# Stepwise mutation of a minibinder against a DUF429 protein

The target was a DUF429 domain-containing protein from *Candidatus* Aramenus sulfurataquae.

Target sequence: MAFIYCGIDLAVRRKTAVGVMEGREVSVNFVKDDEEIVELCKDSRVSAIDSPLSPSRGFRHVDREMLRRGLKVLPPSFMESLVVRALRLSKHLRLIETHPTSSEKLMGLDWRSFTTSKDEFDAVICSLTAFFYDMGKALKISADDGEIYLIDFKVGLSKRGGKYVLEEGAY

Starting minibinder sequence: SSNEEEQRKLEELRKWLVRPLKKRIRELIRYIKEEKDPKELKELKKELKDAEEKLKINENPKAFEEAMRKEEEV

Backbone model:
């Protein structure tokens, strides 16, 4: 059986896009409830989430490290409801923090080449981040108050039959 | 000079942050108009007030600069 990796493009007021990677294929599900997210991802080796996993009244030190590198992020204080939800999910899932827009920039990928839904594509990139983290290939950006994992290399990615496929040997 | 470059970077960041705040405020106003559940409506109004306060700071270059400096000192 192949390992499972999830990517969670977390939302509060709209459906959350959840990428489920099994083998080299990623499928995306749009779900509303925490229970649905947990059911999709409970058997993952690790899941990556597009949300701060630590609260802050402004930019965290890890956020400032992102900014120093030219990677624009919002402070957790702009996303308080999202952070609360992410922390609730972290009680049931093994989560790492990621920022798929930054990874897409570093990877040179344009979501418009694959889909009409940025949320769908962000969930795919989050799931790939979980996969590469488990392989020890993810870029780690860290400070005393958090860690953010990114993909900073090119990959071969295609979309076939409504699923995304990470090409073998393409990284 | 390095002071001019630092102020340019802060101004760029400030402007970049204003856009998502304005977008969130517009979305919250729309959700408030459509929401019928009193509990959710109360939470939406609280979020709107918070977003409006943050926008006020970010639209004032001096207030934003002071907030950024104080955050770094902590």

All structures and outcomes described here were predicted computationally, and none has been tested by experiment.

## The first helix and the C-terminal end

In the first step, the predictions suggested that Trp16→Phe/Arg24→Met/Glu71→Gln/Val74→Gln might render the binder more potent than the starting design. On the binder's first helix, Phe16 kept the contacts that tryptophan had made with the target's Lys72, Val73 and Leu74 loop, while Met24 exchanged a hydrogen bond to the backbone of target Phe78 for nonpolar packing against that residue.

On the third helix, Gln71 still lay against target Gly58 and bonded to the Phe59 backbone, but its salt bridge to Arg64 became a hydrogen bond. Binder Met68 lost its backbone hydrogen bond to the same arginine, and binder position 74 made no lasting contact in either form. The gain could not be assigned to one mutation, and all four were carried forward as the running best.

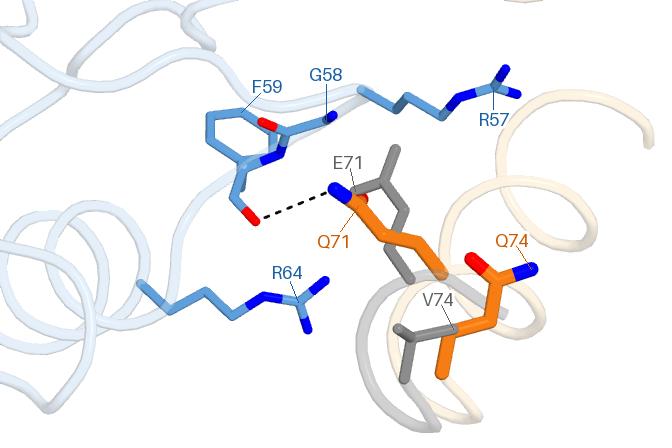
Glu71→Gln and Val74→Gln are shown with target Arg57, Gly58, Phe59 and Arg64, with old side chains in gray, new ones in orange and target residues in blue. Only one of the repeated predictions is pictured each time, with dashes for its possible hydrogen bonds; the text follows the consensus of the predictions, so the two can differ.

Incorporating Asn58→His, on the binder's second helix, was predicted to leave affinity essentially unaltered. Asparagine had only grazed target Phe78, whereas the histidine ring rested against it. This added contact brought no evident benefit, and the running best kept Asn58.

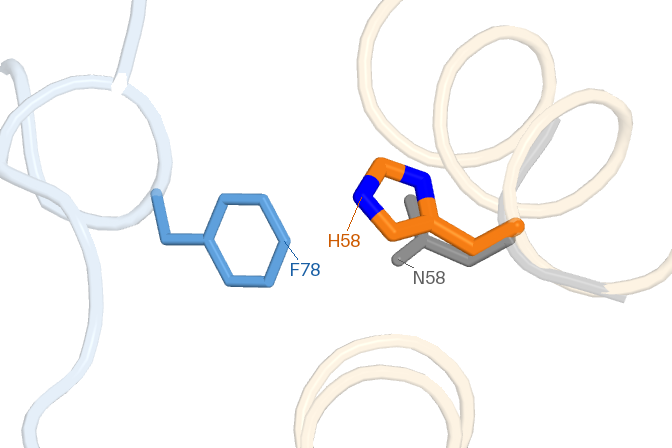
Asn58→His is shown beside target Phe78.

## The faces opposite target Leu74 and Phe59

When introduced into the running best, Phe16→Ile severely impaired predicted binding. Phenylalanine had spanned target Lys72, Val73 and Leu74, but the variant could not be placed reliably on the target, so its contacts were unknown. Since both tryptophan and phenylalanine had served here, the loop probably favored a broad, flat ring that a shorter, β-branched side chain could not replace. Phe16 was retained.

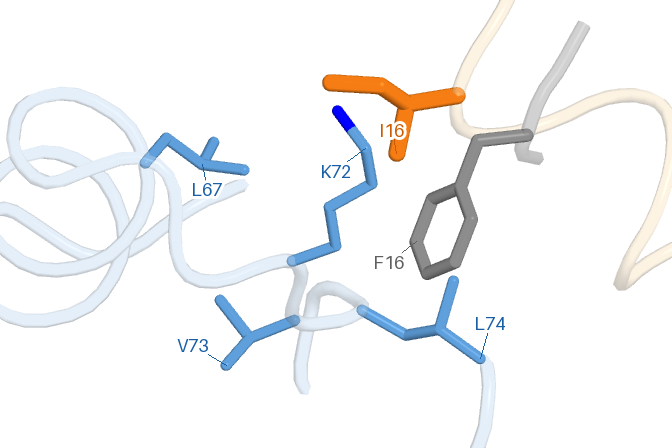
Phe16→Ile is shown with target Leu67, Lys72, Val73 and Leu74.

In the next step, Leu13→Met/Phe16→Leu/Leu17→Phe/Leu28→Ile appeared to render the binder far less potent in the predictions. Again no dependable binding mode emerged. In the running best, binder Leu13 touched target Phe59 and Leu67, Leu17 lay between target Phe59 and Phe78, and Leu28 only brushed target Arg13. Removing the ring at position 16 was a plausible cause, given the preceding step, although the other mutations could have contributed. All were discarded.

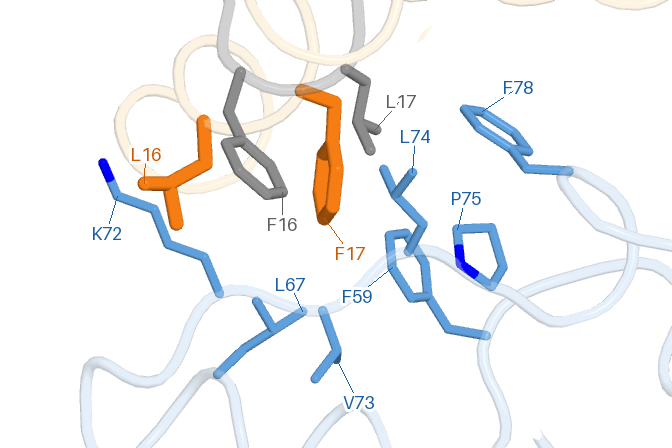
Leu17→Phe and Phe16→Leu are shown with target Phe59, Leu67, Lys72, Val73, Leu74, Pro75 and Phe78.

Incorporating Leu13→Phe/Pro20→Ala/Met68→Glu was predicted to reduce affinity sharply. Binder Phe13 still met target Phe59 and Leu67, Ala20 replaced proline against target Leu74, and Glu68 stayed on target Phe59 while adding a salt bridge to Arg64. However, binder Phe16 lost touch with target Val73, and binder Arg19 came near the similarly charged target Lys72. The bulkier residue at position 13 may have shifted the helix, or a carboxylate may have been ill suited to the face of Phe59. The running best was unchanged.

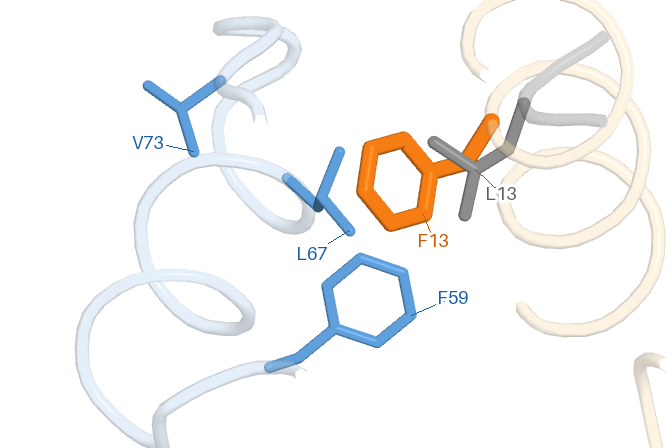
Leu13→Phe is shown with target Phe59, Leu67 and Val73.

## The second helix, target Arg13 and target Phe78

When introduced alone, Glu47→Val greatly weakened predicted binding. This glutamate, on the binder's second helix, had formed a salt bridge with Arg13 in a target loop, whereas valine made no persistent contact with the target. A short, uncharged side chain could neither reach nor neutralize the guanidinium group, so the lost ion pair was the likeliest explanation. Glu47 was kept.

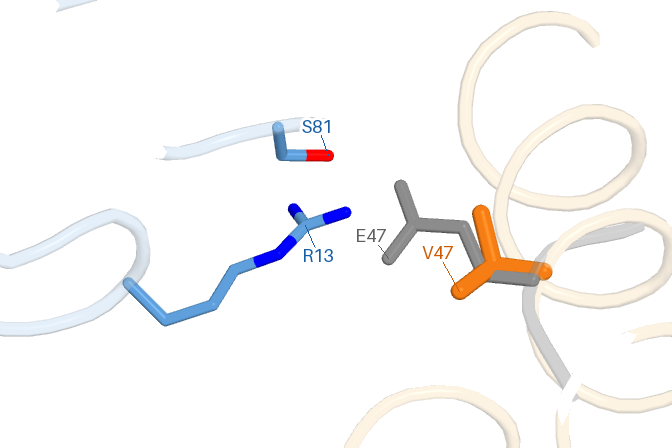
Glu47→Val is shown with target Arg13 and Ser81.

The calculations indicated that Leu28→Glu/Tyr31→Trp/Leu44→Glu/Lys54→Trp might render the binder much less potent than the running best. No trustworthy arrangement of the complex was found. Binder Tyr31 and Leu44 had lain against target Arg13, with Leu28 at its fringe, and Lys54 had rested on target Ser77 and Phe78. Two new charges and two large rings may together have disturbed the packing of the binder's helices, but their effects could not be separated. The set was dropped.

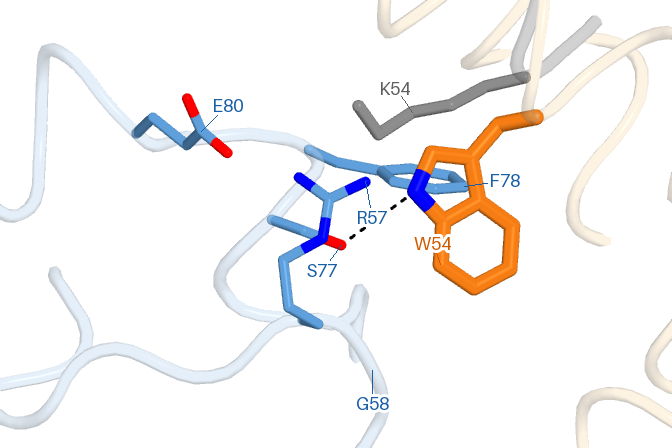
Lys54→Trp is shown with target Arg57, Gly58, Ser77, Phe78 and Glu80.

Incorporating Ala51→Lys was predicted to boost affinity. Alanine, on the second helix, had made no stable contact with the target, whereas lysine reached target Phe78. The methylene chain of a lysine can lie along an aromatic ring while its charged tip stays solvated, which probably suited this site. With no other mutation present, the gain belonged to Lys51, and the variant became the running best.

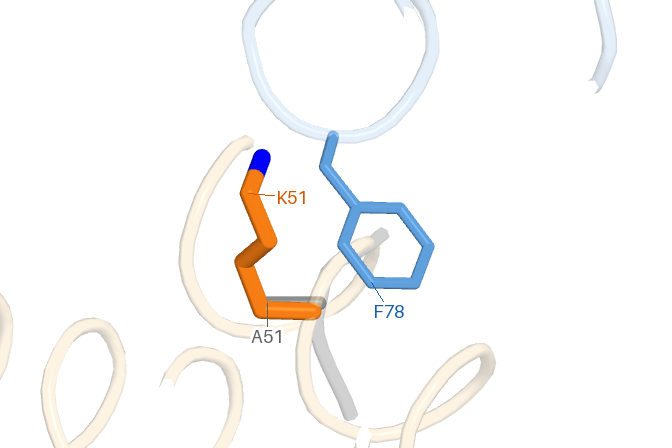
Ala51→Lys is shown beside target Phe78.

When introduced into this binder, Leu21→Asp/Lys51→Tyr/Lys54→Tyr/Gln71→Met strongly impaired predicted binding. The position of the variant on the target was too uncertain to read contacts from. Binder Leu21, Lys51 and Lys54 had all packed against target Phe78, so its surroundings were altered by a carboxylate and two rigid rings at once. Methionine also lacked the amide with which Gln71 could bond to the target's Phe59 backbone and Arg64. Any of these changes might have been responsible, and none was adopted.

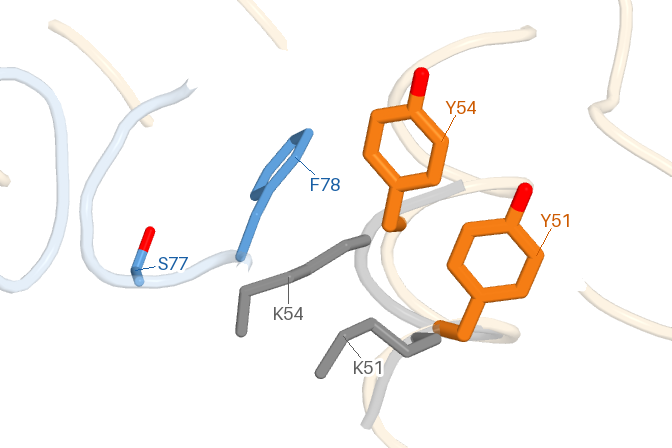
Lys54→Tyr and Lys51→Tyr are shown with target Ser77 and Phe78, with the variant laid onto the earlier design's pose.

## The first and third helices around target Phe59 and Leu74

The predictions suggested that Leu13→Ile/Pro20→Ala/Gln71→Glu might render the binder more potent than the running best. Binder Ile13 preserved the contacts with target Phe59 and Leu67, and Ala20 that with target Leu74. Glu71, the starting residue, restored the salt bridge to target Arg64 while keeping its contacts with Gly58 and the Phe59 backbone.

Replacing a proline within the first helix may have steadied it, although this step did not isolate that effect. The presence of Ala20 here also made Phe13 or Glu68 the likelier source of the earlier loss. All three mutations entered the running best.

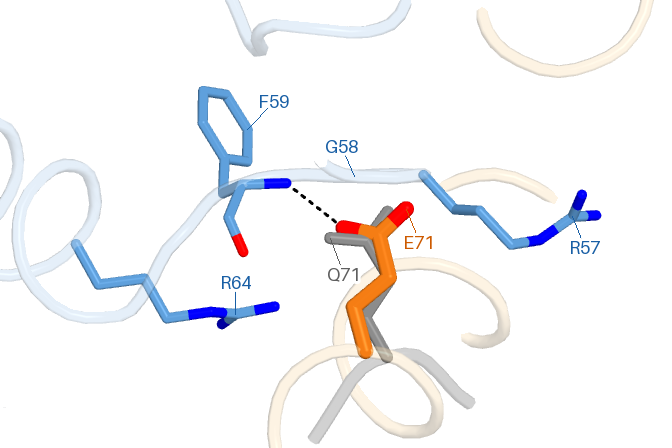
Gln71→Glu is shown with target Arg57, Gly58, Phe59 and Arg64.

Incorporating Met24→Trp was predicted to reduce affinity. By this stage binder Met24 only skimmed target Leu74 and Phe78. Tryptophan packed against both and reached Met79, and binder Lys51 gained a hydrogen bond to the target's Phe78 backbone. These richer contacts did not explain the loss, although fitting the indole may have introduced strain. Met24 remained.

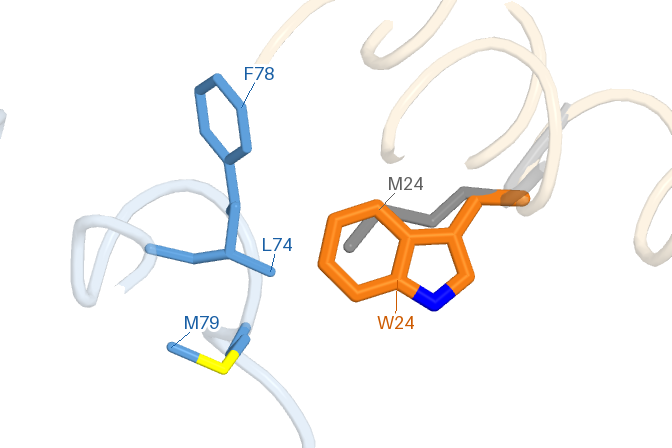
Met24→Trp is shown with target Leu74, Phe78 and Met79.

When introduced together, Glu40→Gln/Met68→Tyr/Glu72→Asp had no appreciable effect on predicted binding. Binder Gln40 gave up the salt bridge to target Arg13 and made no steady contact. On the third helix, Tyr68 kept the contact with target Phe59 and the backbone hydrogen bond to Arg64, which Met68 had by then regained, and also packed against that arginine. Asp72 preserved the packing and salt bridge with Arg64. Glu40 thus seemed less important than Glu47, unless the other mutations had offset its loss. The running best stood.

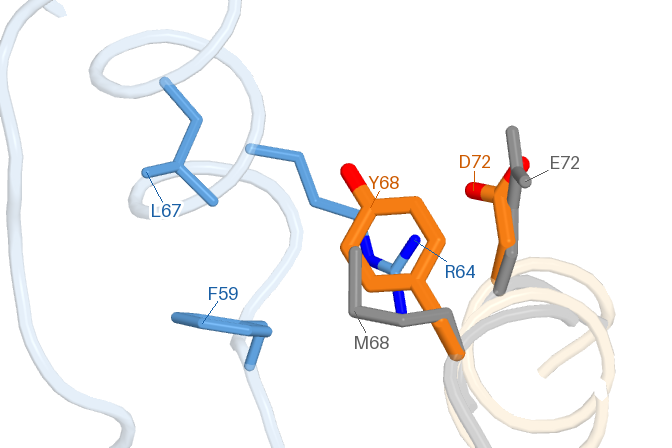
Met68→Tyr and Glu72→Asp are shown with target Phe59, Arg64 and Leu67.

## Binder position 17 and the flanking charges

In the calculations, Leu17→Tyr/Lys54→Glu/Glu72→Leu appeared to render the binder far less potent. Binder Tyr17 extended beyond target Phe59 and Phe78 to Leu74 and Pro75, but Ile13 lost both Phe59 and Leu67, and Phe16 lost Val73. Binder Glu54 kept target Phe78 but not Ser77, and Leu72 touched target Arg64 without a salt bridge. New backbone hydrogen bonds, from binder Lys51 to Phe78 and binder Glu71 to Arg64, did not compensate. The tyrosine may have wedged the first helix away from the target, though the charge changes could also have mattered. The variant was set aside.

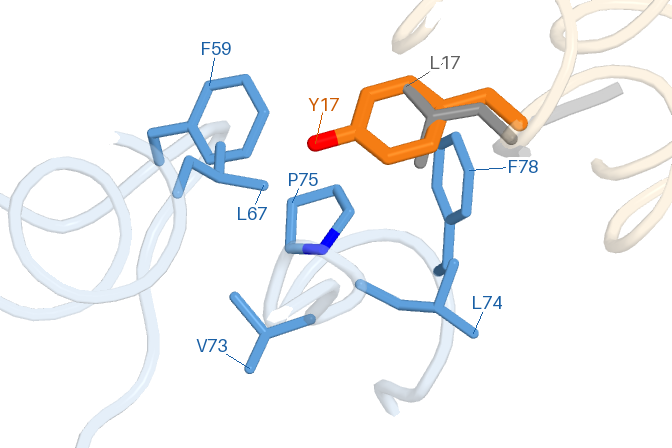
Leu17→Tyr is shown with target Phe59, Leu67, Val73, Leu74, Pro75 and Phe78.

Incorporating Leu17→Met/Leu44→Glu/Met68→Tyr/Glu72→Asp was predicted to make little difference to affinity. The flexible binder Met17 kept target Phe59 and Phe78 and added Pro75. Binder Glu44 stayed against target Arg13 and formed a salt bridge with it, while Tyr68 and Asp72 behaved as before. This tolerance suggested that Glu44 alone had not caused the earlier loss around Arg13. With no net gain, none of the mutations was kept.

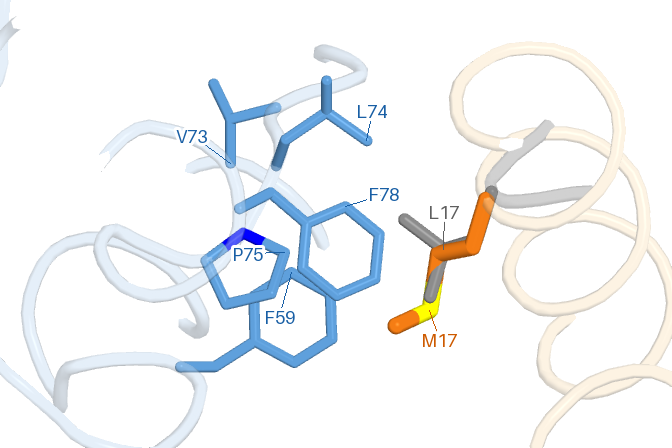
Leu17→Met is shown with target Phe59, Val73, Leu74, Pro75 and Phe78.

When introduced into the running best, Leu17→Ile/Arg19→Asp/Lys51→Phe impaired predicted binding. Binder Ile17 still touched target Phe59 and Phe78, and Phe51 still touched Phe78. Asp19 removed the positive charge near target Lys72 but formed no lasting interaction of its own. The contacts offered no clear cause, though β-branching at position 17 or a rigid ring at 51 may have fitted less well. The running best was retained.

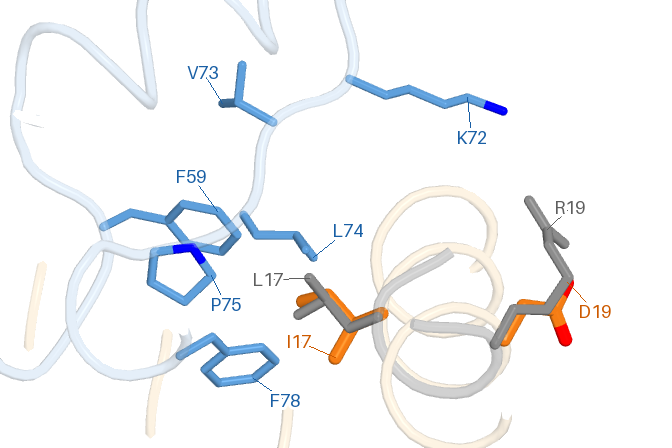
Leu17→Ile and Arg19→Asp are shown with target Phe59, Lys72, Val73, Leu74, Pro75 and Phe78.

The predictions suggested that Glu71→Gln might leave the binder about as potent as the running best. Glutamine lost the salt bridge to target Arg64 but kept the contact with Gly58 and the hydrogen bond to the Phe59 backbone. The charge therefore seemed dispensable, and the earlier gain more probably came from Ile13, Ala20 or both. Glu71 stayed in place.

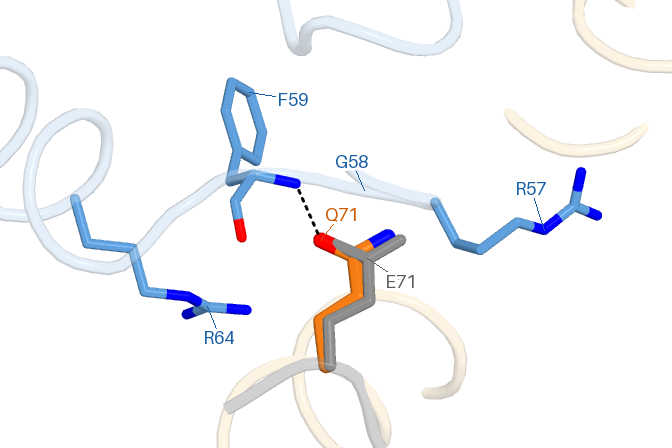
Glu71→Gln is shown with target Arg57, Gly58, Phe59 and Arg64.

## The interface as a whole

The best design carried Leu13→Ile/Trp16→Phe/Pro20→Ala/Arg24→Met/Ala51→Lys/Val74→Gln. It was predicted to bind far better than the starting design, and its interface was modelled with confidence.

Final sequence: SSNEEEQRKLEEIRKFLVRALKKMIRELIRYIKEEKDPKELKELKKELKDKEEKLKINENPKAFEEAMRKEEEQ

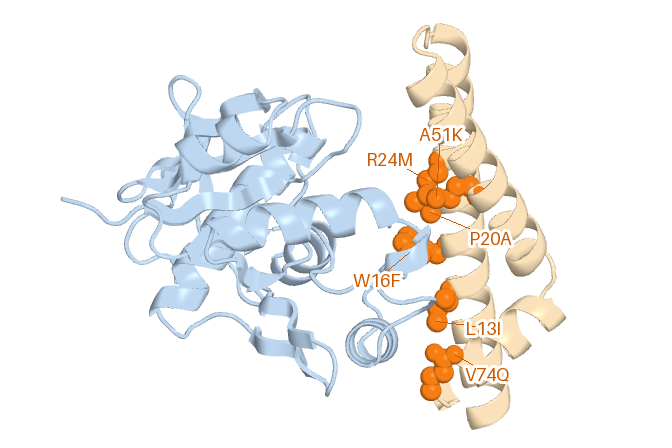
The whole final complex is shown with the target in pale blue, the binder in pale orange and the side chains that differ from the start as orange spheres.

The predictions favored a close nonpolar fit over the target's Phe59, Leu67, Val73, Leu74 and Phe78. On the binder's first helix, this meant an aromatic ring at position 16, leucine or isoleucine at 13, and leucine or methionine at 17, with Ala20 and Leu21 completing the surface. On the second helix, lysines at 51 and 54 lay along target Phe78, and only the former was shown to help on its own.

Among the polar contacts, the predictions most clearly favored binder Glu47 opposite target Arg13, supported by Tyr31 and Leu44. On the third helix, they accepted methionine or tyrosine at 68, glutamate or glutamine at 71 for the target's Phe59 backbone, and either acidic residue at 72 for target Arg64.

The changes most clearly disfavored were isoleucine at binder position 16, valine at 47 and tryptophan at 24. Aromatic residues at 13, 17, 51 and 54 also warranted caution, although they were seen only in combination with other mutations. Throughout, an added contact or salt bridge was no guarantee of stronger predicted binding.